User: How can a minibinder grip a site where a greasy helical face is flanked by arginines? The target is signal peptidase I from Actinoplanes, possibly just one domain of it.

Target: MSWSASTAPPVDSRGRRVPAVLRECWAAIFRRRWVAVVDGRSMEPTLSEGDRLLIRRCAPAGVRRGDIVVAREPLSTLPGRLVVKRAVAVPGDPVPPRLGLAGDVVPEGALVVLGDNPDQSRDSRDFGYLPASHLLGVAVRTLIT

Starting binder: SPEKQAEIDSILAEFADQFKKKGYKSVEVKKVVLKSGKTLYVFILDGKKQEVVDLVPNEENGEVDLNPVSPEDQEEALRIAAAQ

Here is the predicted structure of the unmutated complex.
């Protein structure tokens, strides 16, 4: 997984500058955004392997039902192993049926995530709740290549 | 486009959050269209301090750039924002 910067330079071709306060805010905003490259087929047909996603860091409370999220893979010991899934239920939502999850309501600190391509996805059908502590961010949009 | 405006609106909300983290209690943003047709955003901080922001979509990679604002455009933007 990689990320990149796209900030404009601080000075245009005529030597004009972006004020320091705005550059500081921009840098902080930029650190909250990064690019993920889709690896695998779990989100087909919505996302294809190689698609570039603009991801915004957010707290778990910032995840809305239906968002595409990037998170550390549950039960993986490999550093940097990430998953891209759809948050189909967030805390306070009814637990979707037929997932074998305990309880009737998604608890605080947990998400229910599913790939859009069930035949190629290891997700909450397999590992249950995604711990909110694994969340890295939400997809803002796909970048055109 | 609606998608590009939604991304810009998200960035504006993040700017507002950053201003609040810097200690401003009141953060207002106004969208301003100059005579040239250029769109700028004016932040009003604690009802007094003003910052003019130029966010330009990058069509090549779909990102948004932060550009410098000329003194002339800044003056026009502030005048228009004050009238709103």
């Amino acid at each position: 997984m990689s990320w990149s910067a796209s900030t404009a330079p601080p000075v245009d071709s005529r030597g004009r500058r972006v004020p320091a306060v705005l550059r500081e805010c921009w840098a902080a905003i930029f650190r909250r955004r990064w690019v993920a490259v889709v690896d695998g087929r779990s989100m087909e047909p919505t996302l294809s392997e190689g698609d570039r996603l603009l991801i915004r860091r957010c707290a778990p409370a910032g995840v809305r039902r239906g968002d595409i999220v990037v998170a550390r893979e549950p039960l993986s010991t490999l550093p940097g192993r990430l998953v891209v899934k759809r948050a189909v239920a967030v805390p306070g939502d009814p637990v979707p049926p037929r997932l074998g999850l305990a309880g009737d309501v998604v608890p605080e600190g947990a998400l229910v995530v599913l790939g859009d391509n069930p035949d190629q996805s290891r997700d909450s059908r397999d590992f249950g709740y995604l711990p909110a502590s694994h969340l890295l961010g939400v997809a803002v949009r796909t970048l055109i290549t | 486009s609606p998608e590009k405006q939604a991304e810009i609106d998200s960035i504006l909300a993040e700017f507002a959050d950053q201003f609040k983290k810097k200690g401003y209690k009141s953060v207002e943003v106004k969208k301003v269209v100059l005579k040239s047709g250029k769109t700028l955003y004016v932040f009003i901080l604690d009802g007094k301090k003003q910052e003019v922001v130029d966010l330009v979509p990058n069509e090549e990679n779909g990102e948004v750039d932060l550009n410098p604002v000329s003194p002339e455009d800044q003056e026009e933007a502030l005048r228009i924002a004050a009238a709103q």

Reply: It must cover the nonpolar side chains while accommodating the charges around them. All structures and binding outcomes here are computed, not measured. Each variant is compared with the template, the best design so far.

User: How is binding affected by E7D/E51A?

Reply: Hardly at all, by prediction, so the template stays. In the binder's first helix, the shorter Asp7 keeps the salt bridge to target Arg141. In its third strand, Ala51 only grazes target Leu22, whereas glutamate rested against both Val21 and Leu22. That loss appears tolerable.

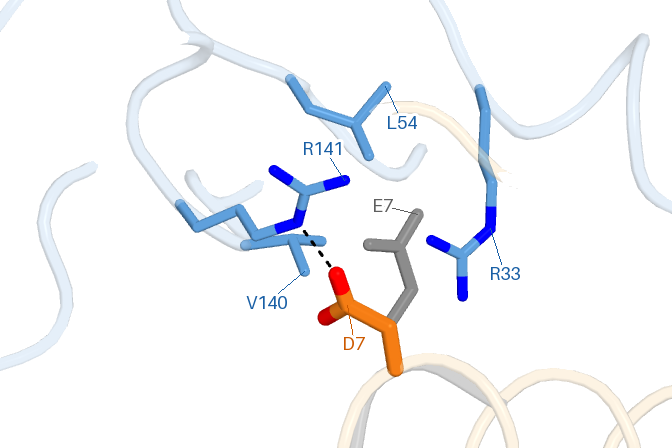
E7D near target Arg141, with the old side chain gray, the new one orange and target residues blue. Each close-up shows one of several predicted models, with close polar atoms joined by dashes; the text goes by what most predictions agree on, which may be fewer bonds.

User: Tell me what F15R/G62W does to affinity.

Reply: It lowers predicted affinity, and the variant has no reliable placement. Binder Phe15, in the first helix, lies against target Leu22, Cys25, Trp26 and Ile29, an unlikely home for a charge. Tryptophan might also disturb the backbone hydrogen bond from Gly62, in the binder's fourth strand, to target Arg141.

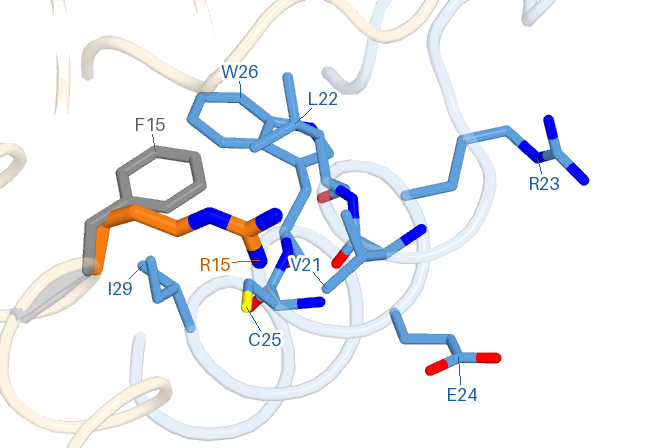
F15R overlaid on the earlier pose, near target Leu22, Cys25, Trp26 and Ile29.

User: True or false: relative to the template, E63M/L66M would favor binding.

Reply: True, the predictions say, and this becomes the template. Both swaps lie in the binder's fourth strand. Glu63 only brushed the target, while Met63 meets its Leu54. Met66 keeps leucine's contacts with target Val18 and Trp26 and adds Leu22. Extra nonpolar contact from either could explain the gain.

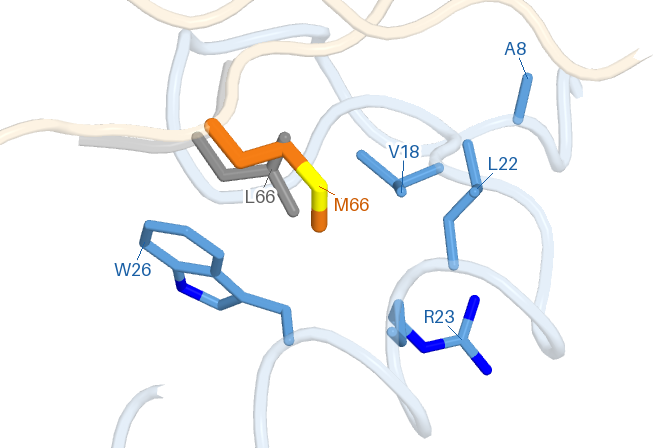
L66M beside target Val18, Leu22 and Trp26.

User: How does F15P/M66Q affect binding?

Reply: Very negatively in the model, which finds no dependable pose. Proline removes the binder's ring from the greasy face and probably distorts the helix. Glutamine puts a polar amide where methionine covered target Leu22 and Trp26.

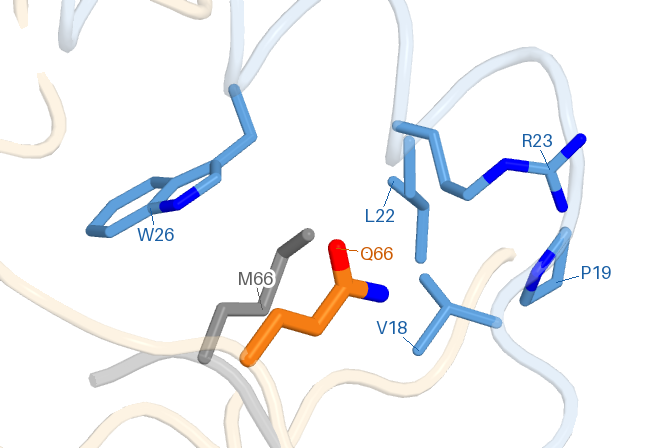
M66Q overlaid on the earlier pose, near target Val18, Leu22 and Trp26.

User: What does E14I/F19Q do to affinity?

Reply: It lowers predicted affinity sharply, leaving the docking uncertain. In the first helix, binder Glu14 forms salt bridges with target Arg32 and Arg33, which isoleucine cannot do. Glutamine also replaces binder Phe19, a nonpolar cover for target Cys25.

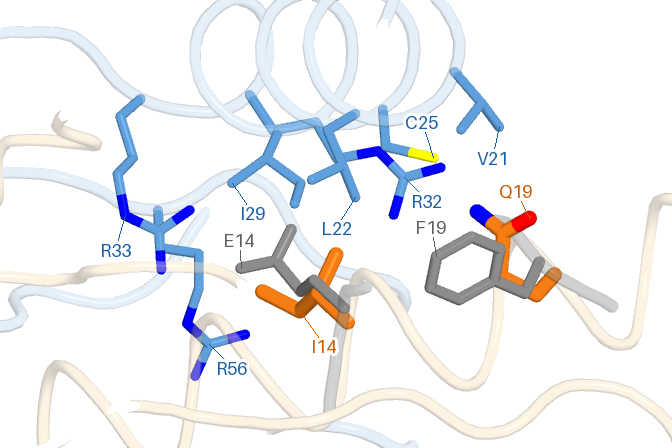
E14I/F19Q overlaid on the earlier pose, near target Cys25, Arg32 and Arg33.

User: True or false: Q18A/M66P would favor binding.

Reply: False; it is predicted to weaken binding. Ala18, in the binder's first helix, keeps target Cys25 but loses Ala28. Binder Pro66 keeps target Val18 and Trp26 but loses Leu22. Other contacts shift, with binder Leu55 leaving target Trp26, perhaps because proline distorts the strand.

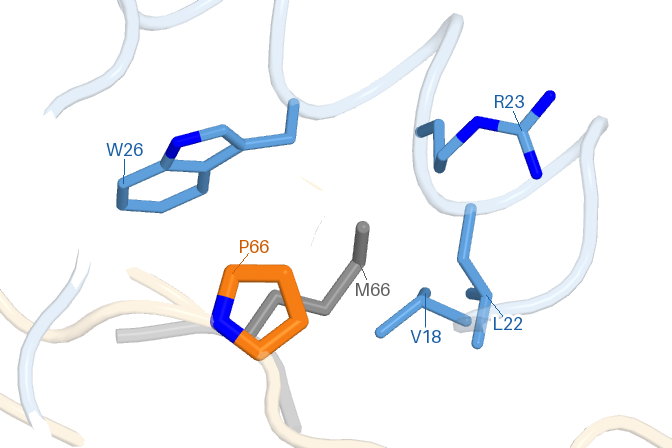
M66P beside target Val18, Leu22 and Trp26.

User: How is binding affected by F15Y/M63F?

Reply: It is predicted to suffer badly, and no convincing complex emerges. Binder Tyr15 would bring a hydroxyl into nonpolar surroundings, while a rigid ring may not fit where flexible Met63 met target Leu54. Either could be responsible.

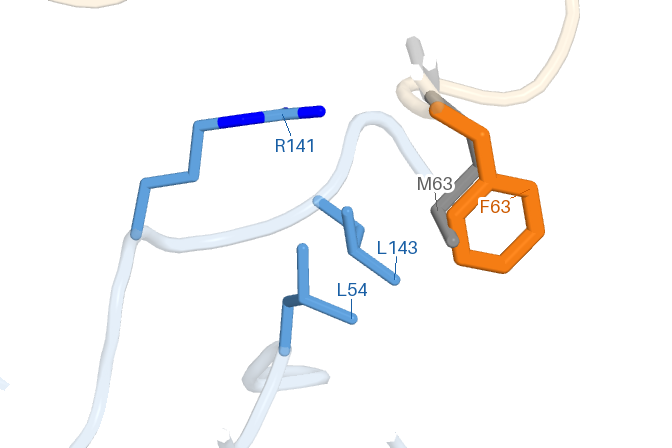
M63F overlaid on the earlier pose, near target Leu54, Arg141 and Leu143.

User: Tell me what K4E/E14M does to affinity.

Reply: It lowers computed affinity. Binder Lys4, early in the first helix, sat near the like charge of target Arg141, but Glu4 finds no steady partner. Met14 keeps target Ile29 while giving up the bridges to Arg32 and Arg33. Binder Glu7 loses its Arg141 bridge too, so lost charge pairing is a plausible cause.

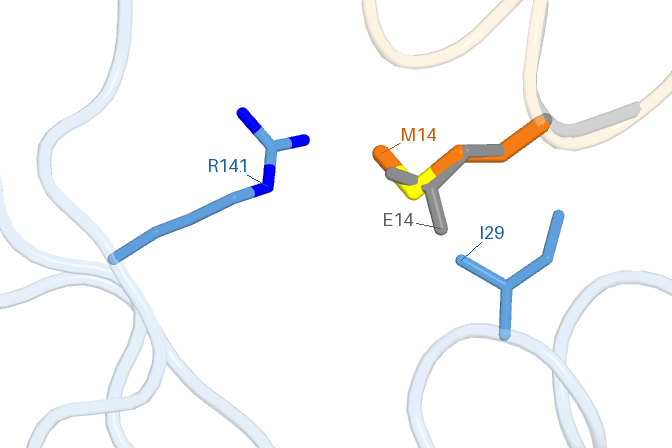
E14M with the old binder laid onto the new pose, near target Ile29 and Arg141.

User: True or false: E7S/K22Y would favor binding.

Reply: False; predicted binding falls and the pose is doubtful. Serine cannot replace binder Glu7's salt bridge to target Arg141. Tyrosine likewise lacks the charge of binder Lys22, a first-helix residue that pairs with target Glu24 while lying along Val21 and Cys25.

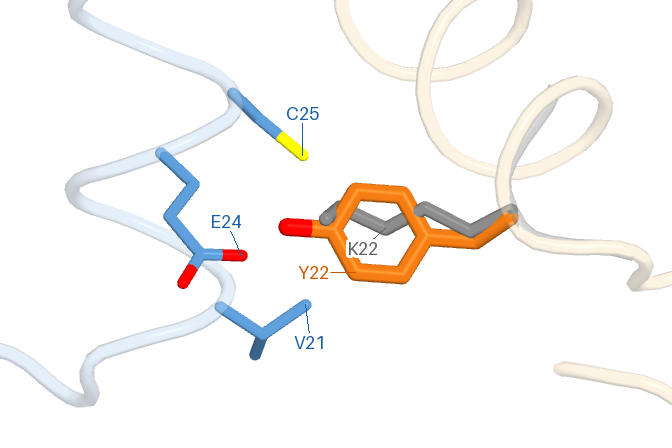
K22Y overlaid on the earlier pose, near target Val21, Glu24 and Cys25.

User: How does E14Q/M66F affect binding?

Reply: Negatively, by prediction, with no trustworthy pose. Glutamine keeps binder Glu14's shape but not the charge that suits target Arg32 and Arg33. Phenylalanine remains nonpolar, but may be too rigid for methionine's place beside target Trp26.

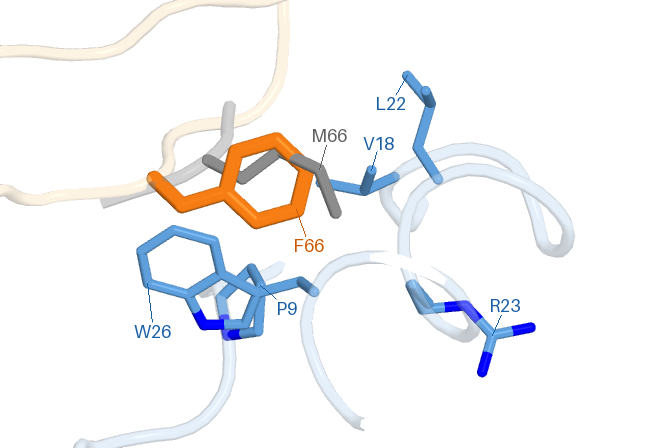
M66F beside target Val18, Leu22 and Trp26.

User: What does F15W/M66R do to affinity?

Reply: Predicted affinity drops steeply, and the binder's position is unresolved. Tryptophan may overfill the space binder Phe15 occupies against the target helix. Arginine brings a charge to the nonpolar patch that Met66 covered.

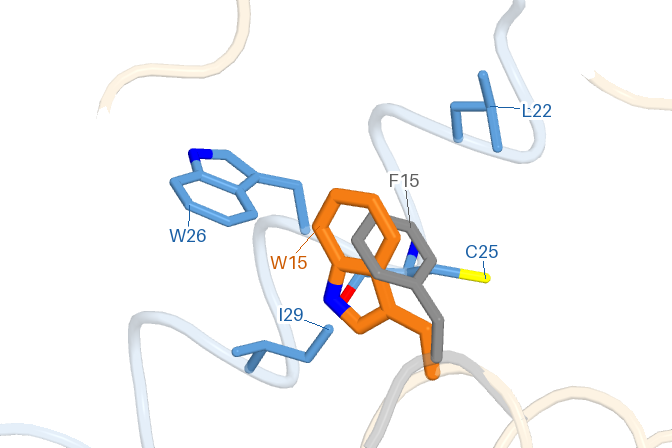
F15W overlaid on the earlier pose, near target Leu22, Cys25, Trp26 and Ile29.

User: True or false: E3D/E51K would favor binding.

Reply: False; it is expected to hurt greatly, and no firm pose is found. Binder Glu3, in the first helix, touched target Arg141, and Glu51 lay against target Val21 and Leu22. Shortening one and reversing the other's charge may suit this arginine-rich site poorly, but the contacts don't explain so large a loss.

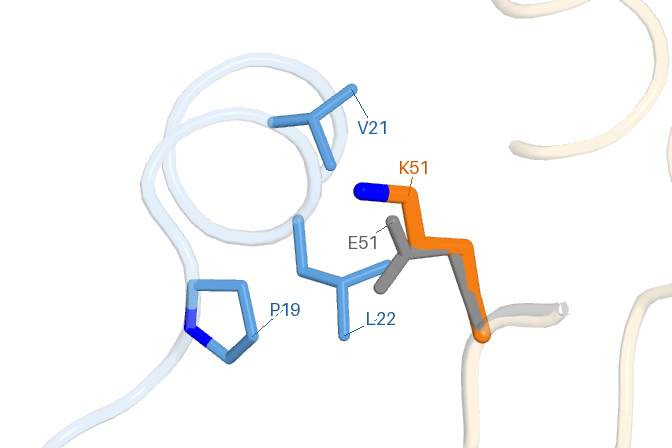
E51K overlaid on the earlier pose, near target Pro19, Val21 and Leu22.

User: How is binding affected by Q18W/P68D?

Reply: Very negatively in the predictions, with no settled placement. Tryptophan may crowd target Cys25 and Ala28, which binder Gln18 touched. Aspartate replaces a loop proline that rested on target Arg16 and Val18, possibly loosening the binder's loop.

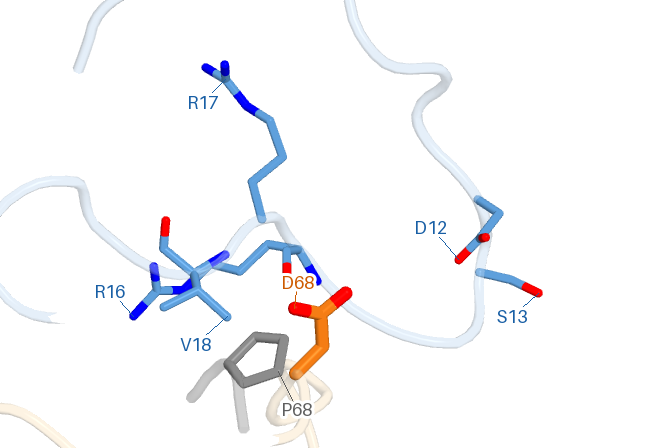
P68D beside target Asp12, Arg16 and Val18.

User: Tell me what K4I/Q18A does to affinity.

Reply: It raises predicted affinity greatly, giving a new template. Binder Ile4 only skims target Arg141, but lysine's like charge is gone. Ala18 keeps target Cys25 and is a good helix former, although binder Met66 loses target Val18. Relieved repulsion and a steadier helix could both contribute. The earlier setback with Q18A may therefore have come from Pro66.

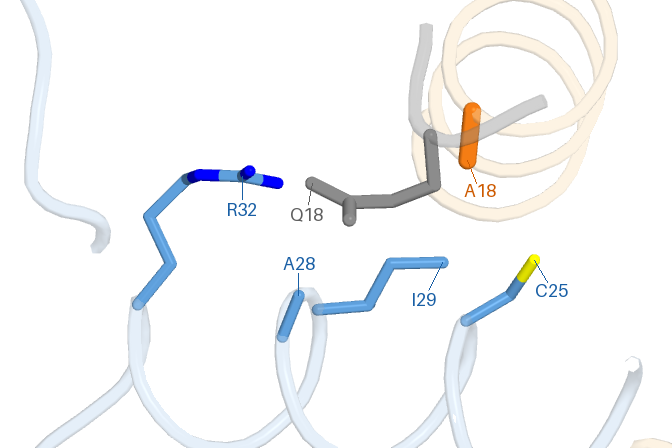
Q18A beside target Cys25 and Ala28.

User: True or false: G62V/M66H would favor binding.

Reply: False; modelled binding is much weaker and the pose unreliable. Branched valine may disrupt the backbone shape that lets binder Gly62 hydrogen-bond to target Arg141. Histidine is more polar and less pliable than the methionine against target Leu22 and Trp26.

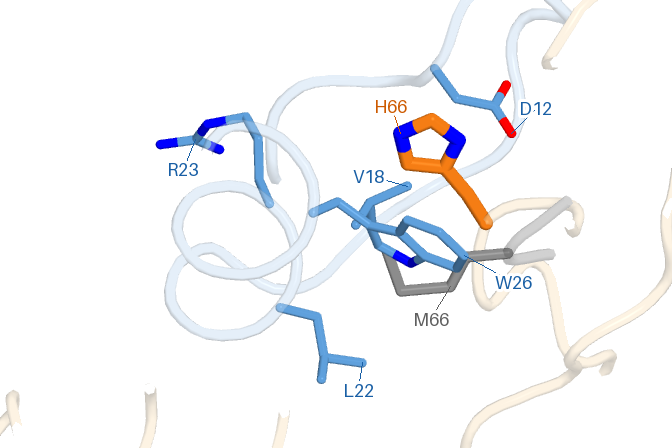
M66H beside target Leu22 and Trp26.

User: How does M63A/P71M affect binding?

Reply: Positively, by prediction, and the template takes both swaps. Binder Met63 touches target Leu143 in the outgoing template, and alanine keeps that contact. Position 71, in the second helix, has no lasting target contact either way. Binder Asn61 gains target Leu143 and binder Ser70 gains target Arg16, suggesting that the neighboring loops settle closer.

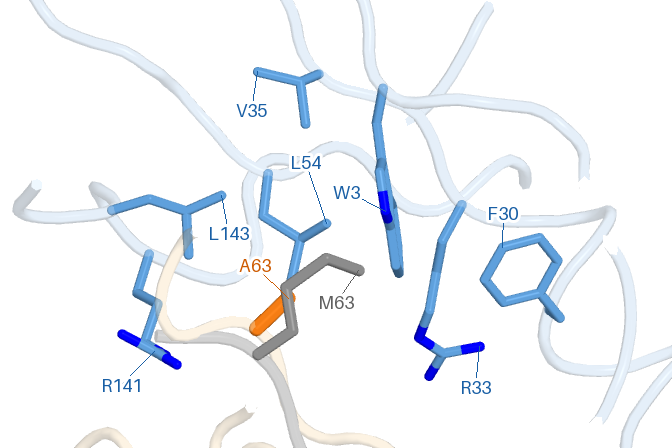
M63A near target Leu54, Arg141 and Leu143.

User: What does F19Y/M66L do to affinity?

Reply: It cuts predicted affinity heavily, with no credible docking. Binder Phe19 now covers target Val21, Leu22 and Cys25, where a hydroxyl may be unwelcome. Leucine served at position 66 in the starting binder, which casts suspicion on tyrosine, though it may also miss methionine's contact with target Leu22.

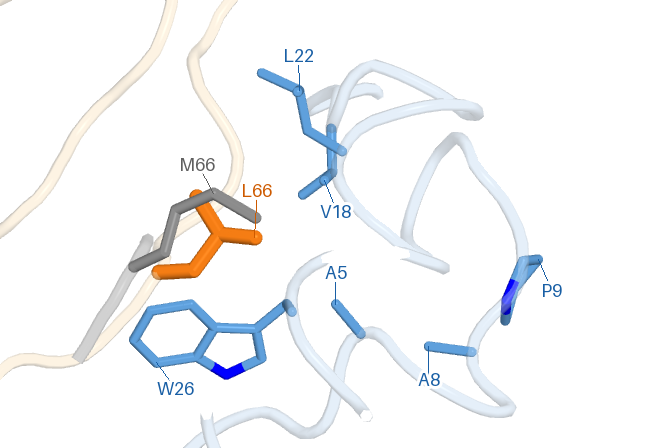
M66L beside target Val18, Leu22 and Trp26.

User: True or false: I4Q/E14K would favor binding.

Reply: False; predicted binding falls a long way, and the pose is uncertain. Binder Lys14 would face target Arg32 and Arg33 with repulsion in place of salt bridges. That seems likelier to matter than changing Ile4, which hardly contacts the target.

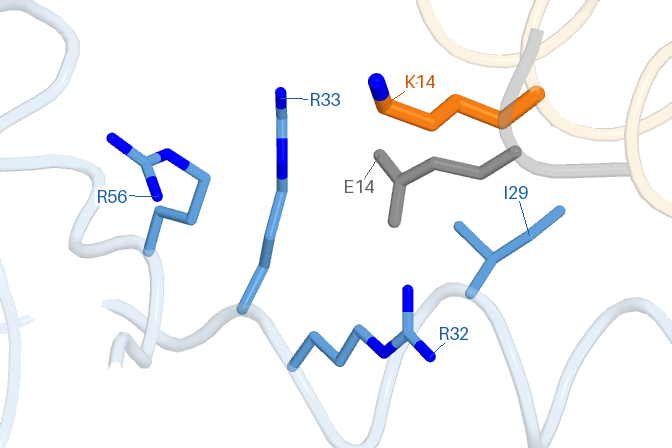
E14K beside target Ile29, Arg32 and Arg33.

User: How is binding affected by E14L/E60D?

Reply: Very negatively, as modelled. Binder Leu14 still meets target Ile29 but loses the bridges to Arg32 and Arg33. Binder Glu7 picks up target Arg33, apparently without compensating, while binder Phe19 leaves target Leu22. Loop position 60 merely trades a glancing contact with target Thr145 for one with Arg52, so the lost bridges are the likelier cause.

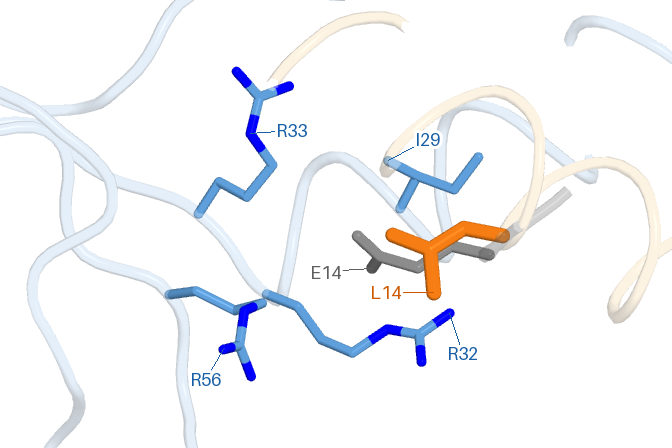
E14L beside target Ile29, Arg32 and Arg33.

User: Which design comes out best, and what does this target want?

Reply: The best carries K4I/Q18A/E63A/L66M/P71M. It is predicted to bind far better than the start, with a confidently modelled interface.

Final binder: SPEIQAEIDSILAEFADAFKKKGYKSVEVKKVVLKSGKTLYVFILDGKKQEVVDLVPNEENGAVDMNPVSMEDQEEALRIAAAQ

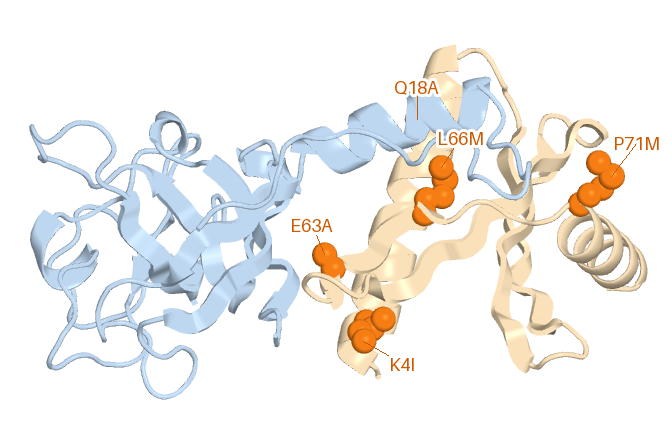
The final complex, with the target pale blue, the binder pale orange and side chains that differ from the start as orange spheres.

The predictions favor a nonpolar center. Binder Ile11, Phe15, Phe19, Val53 and Met66 cover the target helix from Val21 to Ile29, with a small Ala18 against target Cys25.

Around it, they favor complementary charges: binder Glu14 for target Arg32 and Arg33, an acid at binder position 7 for target Arg141, and binder Lys22 for target Glu24. Near the target's C-terminal end, the preferred design has an uncharged residue at position 4, Gly62 for the backbone hydrogen bond, and a compact Ala63 against target Leu143.

They argue against removing Glu14's charge, replacing either central phenylalanine even with tyrosine, or putting polar residues, proline or an aromatic ring at position 66. Because the swaps come in pairs, each single-position preference remains an inference.